# Editing an antibody Fv against a Vibrionales DUF4376 domain-containing protein

Target sequence: MISWPSLVKLDGDDELIYVASEQDFQAECSDMILGDDDHLIDSEGDSYSLKSHSNQLSLAKRADQYSVESVTKLIRNHEFQKAEVCLMKIHFLTIEEAIQSLAFERR

Starting Fv: VH: EVQLVESGGGLVQPGGSLRLSCAASGFDDDNKSFHWVRQAPGKGLEWVASIYVNVNITYYADSVKGRFTISADTSKNTAYLQMNSLRAEDTAVYYCARRRPGSSPRAPPAYWGQGTLVTVSS VL: DIQMTQSPSSLSASVGDRVTITCRASQSIFRSLAWYQQKPGKAPKLLIYSASKLQSGVPSRFSGSRSGTDFTLTISSLQPEDFATYYCQQRVLLPITFGEGTKVEIK

Modelled complex:
């Protein structure tokens, strides 16, 4: 069971995609060209590989687990790429809180 | 060393068919994606079709969907573009392209052939 | 479909000038933008991938940058061999799309 909200990490890109639900995930990502190392990170730190099947995406749990620190590092990289500013003061207590900090970055 | 050679272009009447080939040599990897991009005379670049052989997925531009079929023979490291029901607006130089070995499926092609001209005219 | 609006359509510049070409995506394509150079009668040549990364063998006078959905190719000091048409391309969302091109002419 995936803990929402989640982040999608595209291999080779530091920008993260916030997804609030399974429906949001399908709406945001179903037309994407996917790589083998692309994955979703849920609010509990579990990661899931993405596979395209026809017009839908499926998620397969990976062995990798994220910590608050590793998610925070991803968010710092995301903010640096967008603003070109070092945001080393960004800190979070939980993975869910870290992921929710990106909720307002809608297209 | 690394080469992509397109072939199969020529003059054809509207409604006709052609089959393009793209022979790849000098690649020794599992990066088995091929991309067709065309350029009408005096115009810009237009993506036509892509095949990702390792996952058996094909994609087509709307302008060619239902008329063109991309395929590949991995044993020959060759891709094909079967073009049916050709129209005057399909007249273009057709390029075959491939991305760098080990790169992301989203990576832009770094290797290109010199193109083959397709002319659709009555 | 994602439209890639490229500007200007053409420009004239002198050797040594700083040249800037822009490309705007109609929606987010993250950092998945490439810049190509094409000379008459030749296949396109990849210059920049992932918005800002220089392809191997490309002179360092070429650089790419991103601000949201606005992307820029810069030639810091134009050389005679830089006379060409330049295209941007996105490859994250289907259908794959190119900008309409920018023809760079040397005065």
């Amino acid at each position: 069971m995936i803990s929402w909200p989640s982040l999608v990490k595209l291999d080779g890109d530091d920008e993260l995609i916030y997804v609030a639900s399974e429906q949001d995930f399908q709406a945001e990502c179903s037309d994407m060209i996917l790589g083998d190392d692309d994955h979703l990170i849920d609010s509990e730190g579990d990661s899931y590989s993405l596979k395209s099947h026809s017009n839908q995406l499926s998620l397969a749990k990976r062995a990798d687990q994220y910590s608050v620190e590793s998610v925070t590092k991803l968010i710092r990289n995301h903010e640096f790429q967008k603003a070109e500013v070092c945001l080393m003061k960004i800190h979070f207590l939980t993975i869910e809180e870290a992921i929710q900090s990106l909720a307002f970055e809608r297209r | 060393e690394v080469q992509l050679v397109e072939s199969g272009g020529g003059l054809v009447q509207p409604g006709g068919s052609l089959r393009l080939s793209c022979a790849a040599s000098g690649f020794d990897d599992d990066n088995k994606s091929f991309h067709w991009v065309r350029q009408a005379p005096g115009k810009g670049l237009e993506w036509v079709a892509s095949i990702y052989v390792n996952v058996n997925i094909t994609y087509y531009a709307d302008s060619v969907k239902g008329r063109f079929t991309i395929s590949a023979d991995t044993s020959k490291n060759t891709a094909y573009l079967q073009m049916n029901s050709l129209r005057a607006e399909d007249t273009a130089v057709y390029y075959c392209a491939r991305r760098r070995p080990g790169s992301s499926p989203r990576a832009p092609p770094a290797y290109w052939g010199q193109g083959t001209l397709v002319t659709v005219s009555s | 479909d994602i439209q890639m609006t490229q500007s200007p359509s053409s420009l004239s510049a002198s050797v040594g000038d700083r040249v800037t070409i822009t490309c705007r995506a109609s929606q987010s394509i993250f950092r998945s933008l490439a810049w190509y150079q094409q000379k008459p009668g030749k296949a396109p040549k990849l210059l920049i991938y992932s918005a800002s990364k220089l392809q191997s063998g490309v002179p360092s006078r070429f650089s790419g940058s991103r601000s949201g959905t606005d992307f820029t190719l810069t030639i810091s000091s134009l050389q005679p061999e830089d006379f060409a048409t330049y295209y941007c391309q996105q490859r994250v969302l289907l259908p794959i799309t190119f900008g309409e091109g920018t023809k760079v002419e040397i005065k």

The binder's heavy and light chains carry the prefixes H: and L:, and unprefixed residues belong to the target. Numbering is sequential along each chain. All structures and binding effects here were inferred by computation, not observed in experiments.

The site consisted mostly of loops, mixing hydrophobic residues (L10, M32, I33, L34) with acidic ones (D11, D13, E15, D31, D38). In the starting model, H:Y52, L:L94 and L:I96 lay against I33. H:R106 paired with D38 and L:R66 with E15, while L:F30 covered L10, E15 and I17. Each step edited the working design, meaning the best design up to that point.

## Step 1: H:S104N and L:L93I

With H:S104N and L:L93I, predicted binding went up relative to the starting Fv. H:S104 had no stable partner, whereas the longer asparagine rested on D11 and hydrogen-bonded to its backbone. L:I93 only grazed D31 and M32, where leucine had packed against M32, and L:F30 now reached that methionine. The new hydrogen bond may explain the gain, but neither edit was tested alone. Both were carried forward.

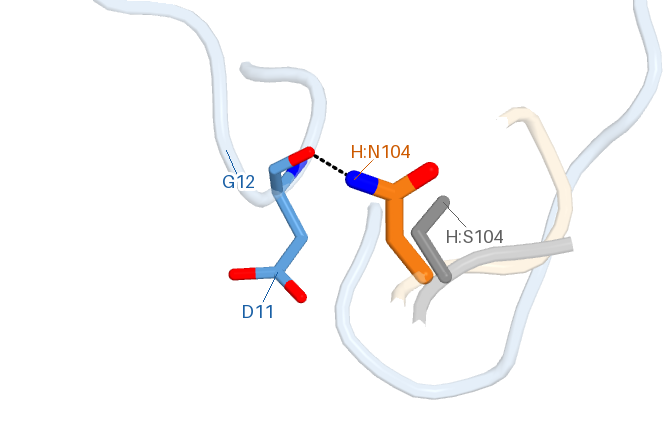
H:S104N beside D11 and G12, with the old side chain gray, the new one orange and target residues blue. The close-ups each come from a single predicted structure, whose polar contacts are dashed; the text goes by what most predictions agree on, which may be fewer bonds.

## Step 2: H:Y52S and L:I93L

The H:Y52S, L:I93L variant was predicted to associate with the target less readily than the working design. The small serine lost the tyrosine's contact with I33, while the restored leucine lay against D31 and M32. Either the missing ring or the reversal at L:93 could have been responsible. Neither edit was kept.

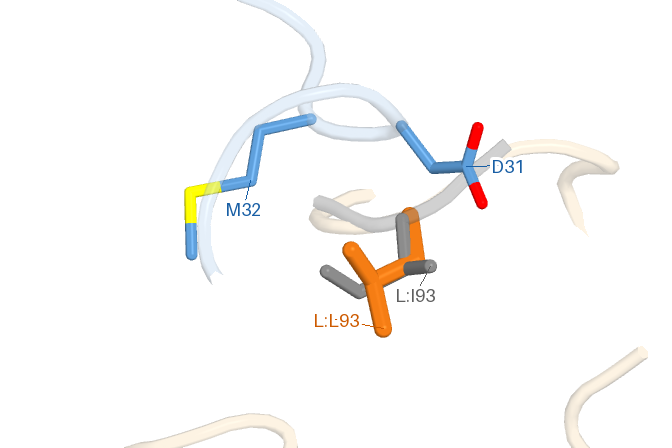
L:I93L beside target D31 and M32.

## Step 3: H:P105N, H:A107D and L:V92F

Where H:P105N, H:A107D and L:V92F were made, modelled affinity was roughly preserved. L:F92 kept valine's backbone hydrogen bond with I33 and added packing against L10 and M32. H:N105 traded proline's contact with G35 for glancing ones nearby, and H:107 still had no stable partner. Some contacts formed elsewhere, but H:Y52 left I33 and L:F30 left M32, so gains and losses may have cancelled. The working design stayed unchanged.

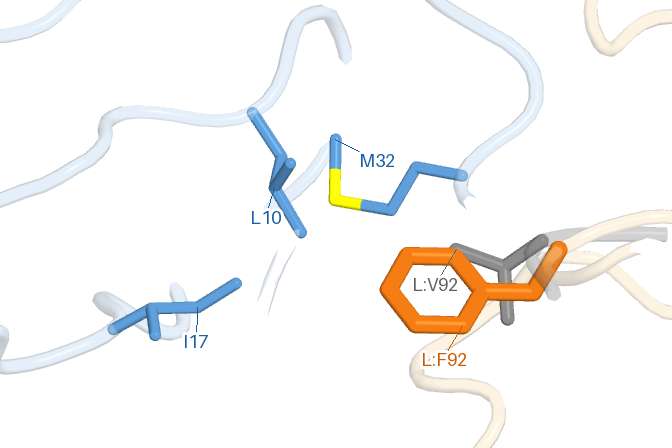
L:V92F among target L10, I17 and M32.

## Step 4: H:P105N and L:L94F

H:P105N with L:L94F brought predicted binding down. H:N105 hydrogen-bonded to the L34 backbone instead of resting on G35. L:F94 still met I33 but lost leucine's packing and backbone hydrogen bond with D31. Since H:P105N had been tolerated in step 3, albeit with other partners, suspicion fell on the bulky ring disturbing that backbone pairing. Both edits were dropped.

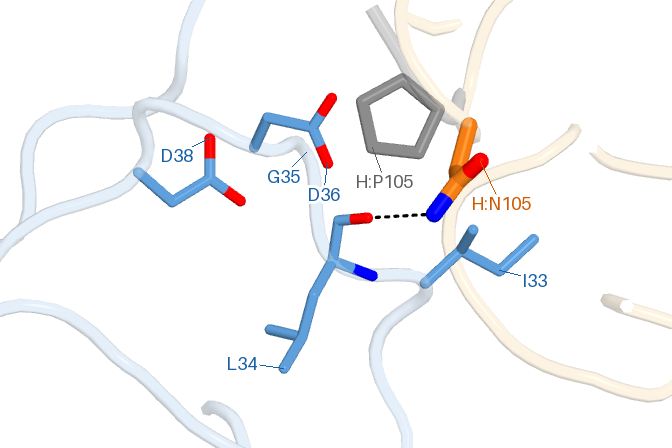
H:P105N near target I33, L34, G35, D36 and D38.

## Step 5: H:R106M

The H:R106M variant was computed to associate far less readily than the working design. Arginine had lain against L10 and I33, hydrogen-bonded to the backbones of D11 and I33, and formed a salt bridge with D38. The variant could not be placed reliably on the target. Methionine is long and flexible but lacks arginine's charged, hydrogen-donating tip, which probably anchored this loop. Arginine stayed.

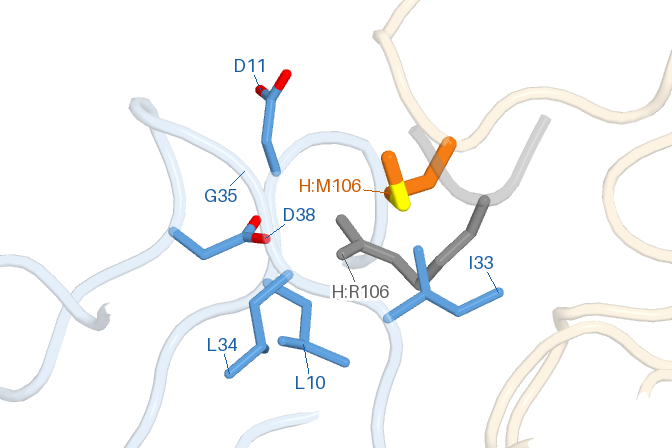
H:R106M laid onto the earlier design's pose, near target L10, D11, I33 and D38.

## Step 6: H:P105Q and H:R106L

With H:P105Q and H:R106L, expected affinity fell steeply. No trustworthy pose emerged, so the new contacts were unknown. Leucine, like methionine, cannot reproduce arginine's side-chain hydrogen bonds or its pairing with D38. That loss could have sufficed, although removing proline from beside G35 may have contributed. The pair was discarded.

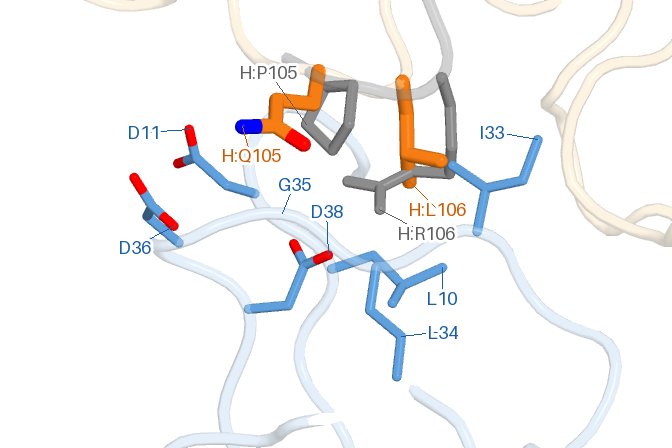
H:R106L and H:P105Q near target D11, I33, G35 and D38.

## Step 7: L:S28D and L:R31Y

L:S28D and L:R31Y sent predicted binding far below that of the working design. L:S28 had touched R107 at the target's C-terminus, and L:R31 had leaned on Q81. The variant's placement was too uncertain to interpret. A rigid ring may fit poorly where flexible arginine sat, or the more negative loop may be repelled by D13 and E15. Neither edit was retained.

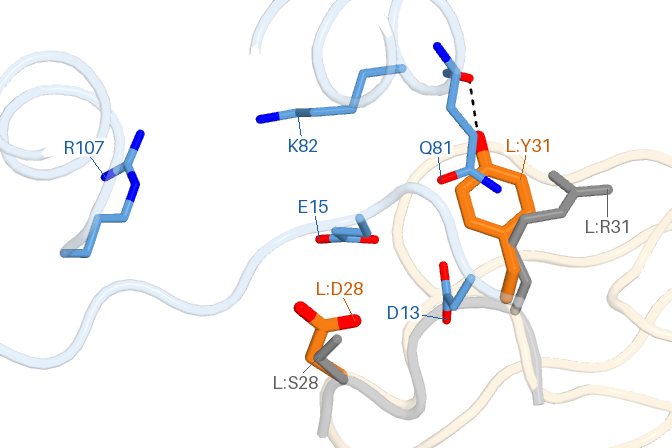
L:R31Y and L:S28D with target D13, E15, Q81, K82 and R107.

## Step 8: L:I93R

The L:I93R variant was predicted to associate more readily than the working design. Where isoleucine had only brushed D31 and M32, arginine packed against both, formed salt bridges with E28 and D31, and hydrogen-bonded to the E28 backbone. Its long stem and polar, positive tip apparently suited a methionine flanked by acids. Here the gain belonged to a single edit, which joined the working design.

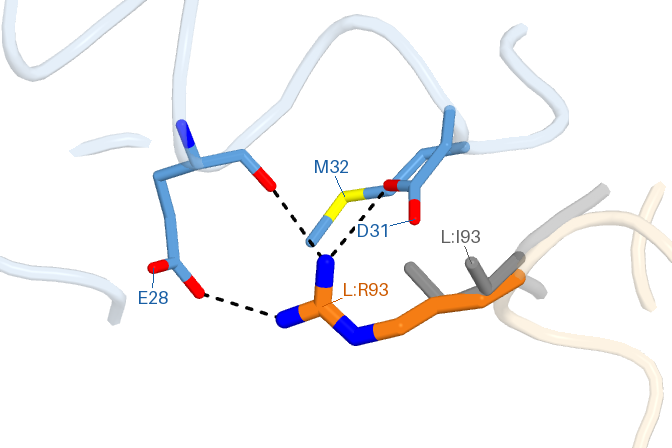
L:I93R beside target E28, D31 and M32.

## Step 9: H:S103G, L:F30L and L:L94Q

After H:S103G, L:F30L and L:L94Q, computed affinity held about level. Neither residue at H:103 engaged the target steadily. L:L30 still covered L10, E15 and I17, exchanging M32 for D13, which suggested that a nonaromatic hydrophobe could serve here. L:Q94 gave up packing against I33 but kept the backbone hydrogen bond with D31. The edits were not adopted.

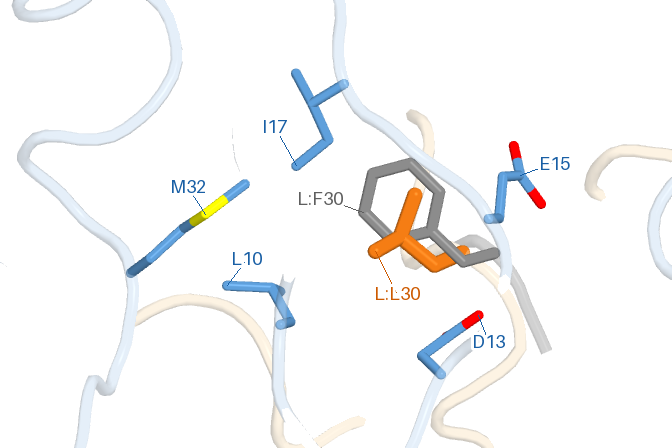
L:F30L among target L10, D13, E15, I17 and M32.

## Step 10: H:Y59F and L:L94F

With H:Y59F and L:L94F, predicted binding went down. H:F59 lost tyrosine's marginal contact with I33. As in step 4, L:F94 stayed against I33 but no longer hydrogen-bonded to the D31 backbone. The repetition strengthened the case against phenylalanine there without isolating it. Both edits were set aside.

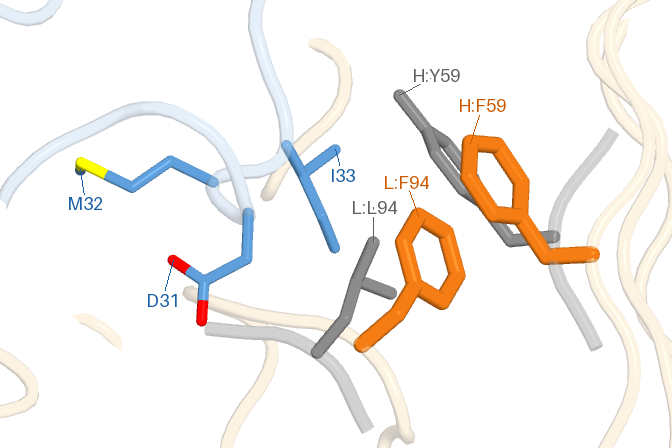
L:L94F and H:Y59F near target D31, M32 and I33.

## Step 11: H:V55T and L:R31Q

The H:V55T, L:R31Q variant was expected to associate about as readily as the working design. H:T55 lost a faint contact with D36, while L:Q31 kept arginine's packing against Q81 and also met D13. A flexible polar side chain thus seemed sufficient at L:31, even without a charge. The working design was left as it was.

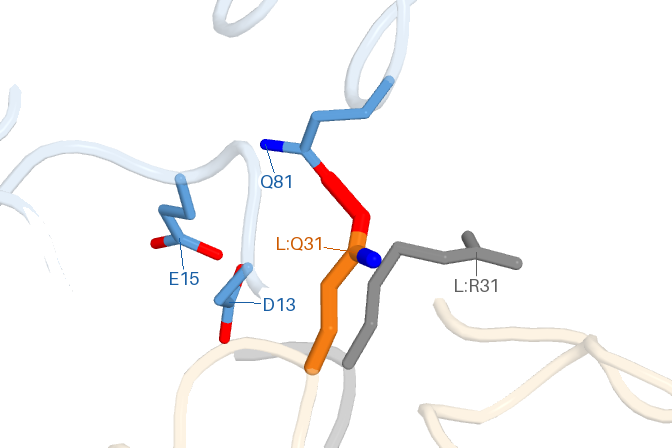
L:R31Q beside target D13, E15 and Q81.

## Step 12: L:R93Y and L:L94I

Where L:R93Y and L:L94I were made, predicted affinity changed little. Tyrosine lost the salt bridges but still covered D31 and M32 and hydrogen-bonded to E28. L:I94 reproduced leucine's contacts, and H:P105 slipped off L34. Reaching E28 with a hydrogen-bonding group may therefore have mattered more at L:93 than charge itself. Neither edit was carried forward.

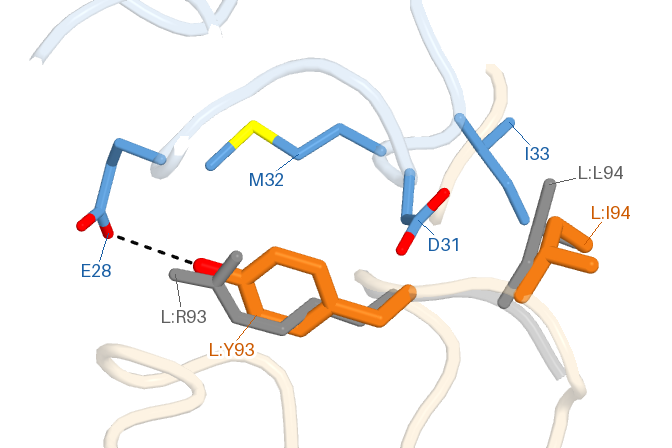
L:R93Y and L:L94I with target E28, D31, M32 and I33.

## Step 13: H:N104S and H:P105D

H:N104S with H:P105D drove modelled binding sharply down. Serine merely skimmed D11, losing asparagine's hydrogen bond to its backbone. Proline had been lying along I33, L34 and G35, whereas aspartate put a negative charge close to D36. Repulsion probably compounded the lost hydrogen bond, though their shares could not be separated. Both edits were rejected.

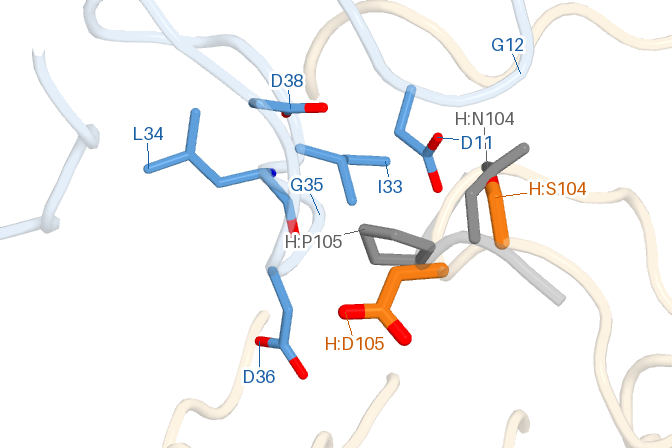
H:P105D and H:N104S near target D11, I33, L34, G35 and D36.

## Step 14: H:V55S, H:I57N and L:R91L

The variant with H:V55S, H:I57N and L:R91L was predicted to associate more readily than the working design. L:L91 settled against I33, which arginine had hardly touched. H:S55 lost valine's slight contact with D36, H:N57 gained one with target S52, and H:P105 left L34. Placing a hydrophobic side chain beside I33 was a plausible source of the gain, but no variant isolated it. All three edits were kept.

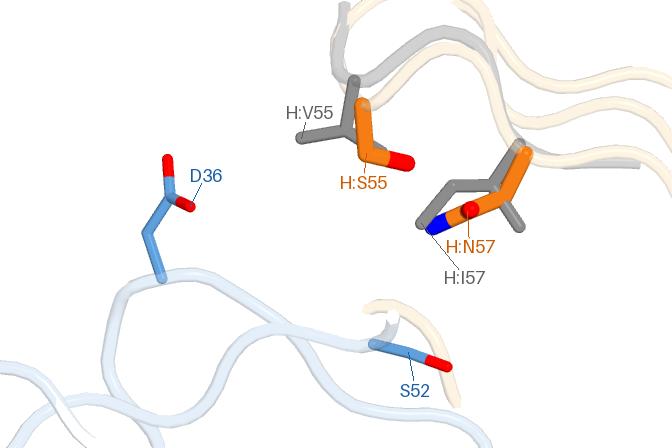
H:I57N and H:V55S near target D36 and S52.

## Step 15: L:F30K and L:R31Y

With L:F30K and L:R31Y, computed affinity dropped greatly. Lysine gave up phenylalanine's packing against L10, I17 and M32 and scarcely reached E15, while L:Y31 lost hold of Q81. The pose shifted: CDR-H2 gained contacts at G35 and D36, but H:N104 lost its hydrogen bond to D11, H:R106 its packing against I33, and L:R66 its salt bridge with E15. A charge probably suited the hydrophobic patch poorly, though L:R31Y had also accompanied the steep fall in step 7. Neither edit was kept.

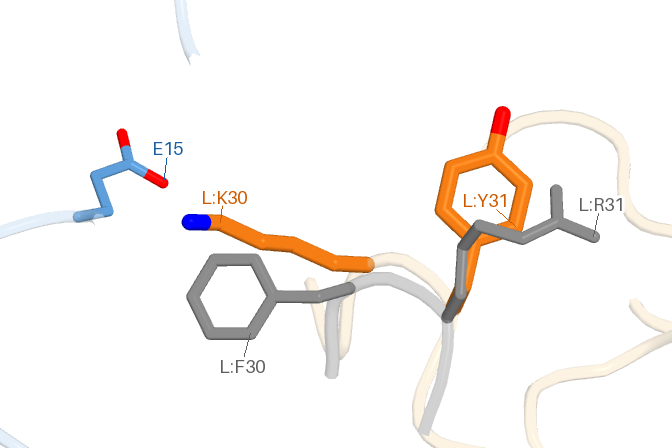
L:F30K and L:R31Y near target E15, with the old binder laid onto the new pose.

## The final design

The best design came from step 14 and carried H:V55S, H:I57N, H:S104N, L:R91L and L:L93R relative to the start. It was predicted to bind far better than the starting Fv, with moderate confidence in the modelled interface.

Final Fv: VH: EVQLVESGGGLVQPGGSLRLSCAASGFDDDNKSFHWVRQAPGKGLEWVASIYVNSNNTYYADSVKGRFTISADTSKNTAYLQMNSLRAEDTAVYYCARRRPGSNPRAPPAYWGQGTLVTVSS VL: DIQMTQSPSSLSASVGDRVTITCRASQSIFRSLAWYQQKPGKAPKLLIYSASKLQSGVPSRFSGSRSGTDFTLTISSLQPEDFATYYCQQLVRLPITFGEGTKVEIK

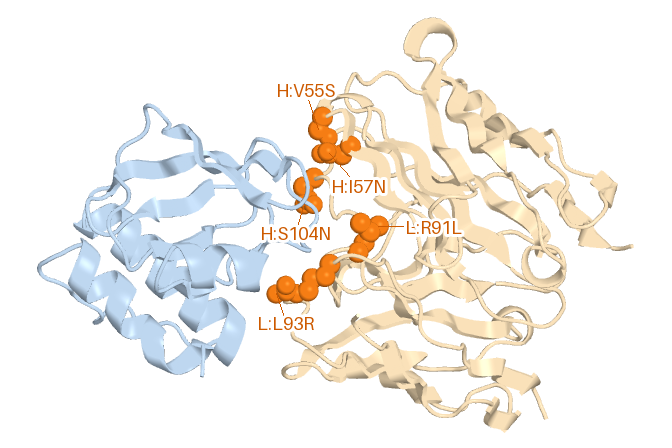
The final complex, with the target pale blue, the binder pale orange and side chains that differ from the start as orange spheres.

## What this target wants from a binder

The predictions most clearly favored arginine at H:106, spanning L10 and I33 while bonding to the target backbone and D38. At L:93 they favored a long side chain that covered D31 and M32 and hydrogen-bonded to E28, as arginine and tyrosine did.

Combined edits gave less direct support to asparagine at H:104, a hydrophobe at L:30, arginine or glutamine at L:31, and leucine at L:91, which joined H:Y52, L:L94 and L:I96 around I33. The favored pose also paired the backbones of L:92 and L:94 with I33 and D31, and retained the salt bridge from the unedited L:R66 to E15.

The predictions argued most firmly against replacing H:R106 with a hydrophobe. They also cautioned against phenylalanine at L:94 and tyrosine at L:31 and, on thinner evidence, aspartate at H:105, lysine at L:30 and serine at H:52, each tested only alongside another edit.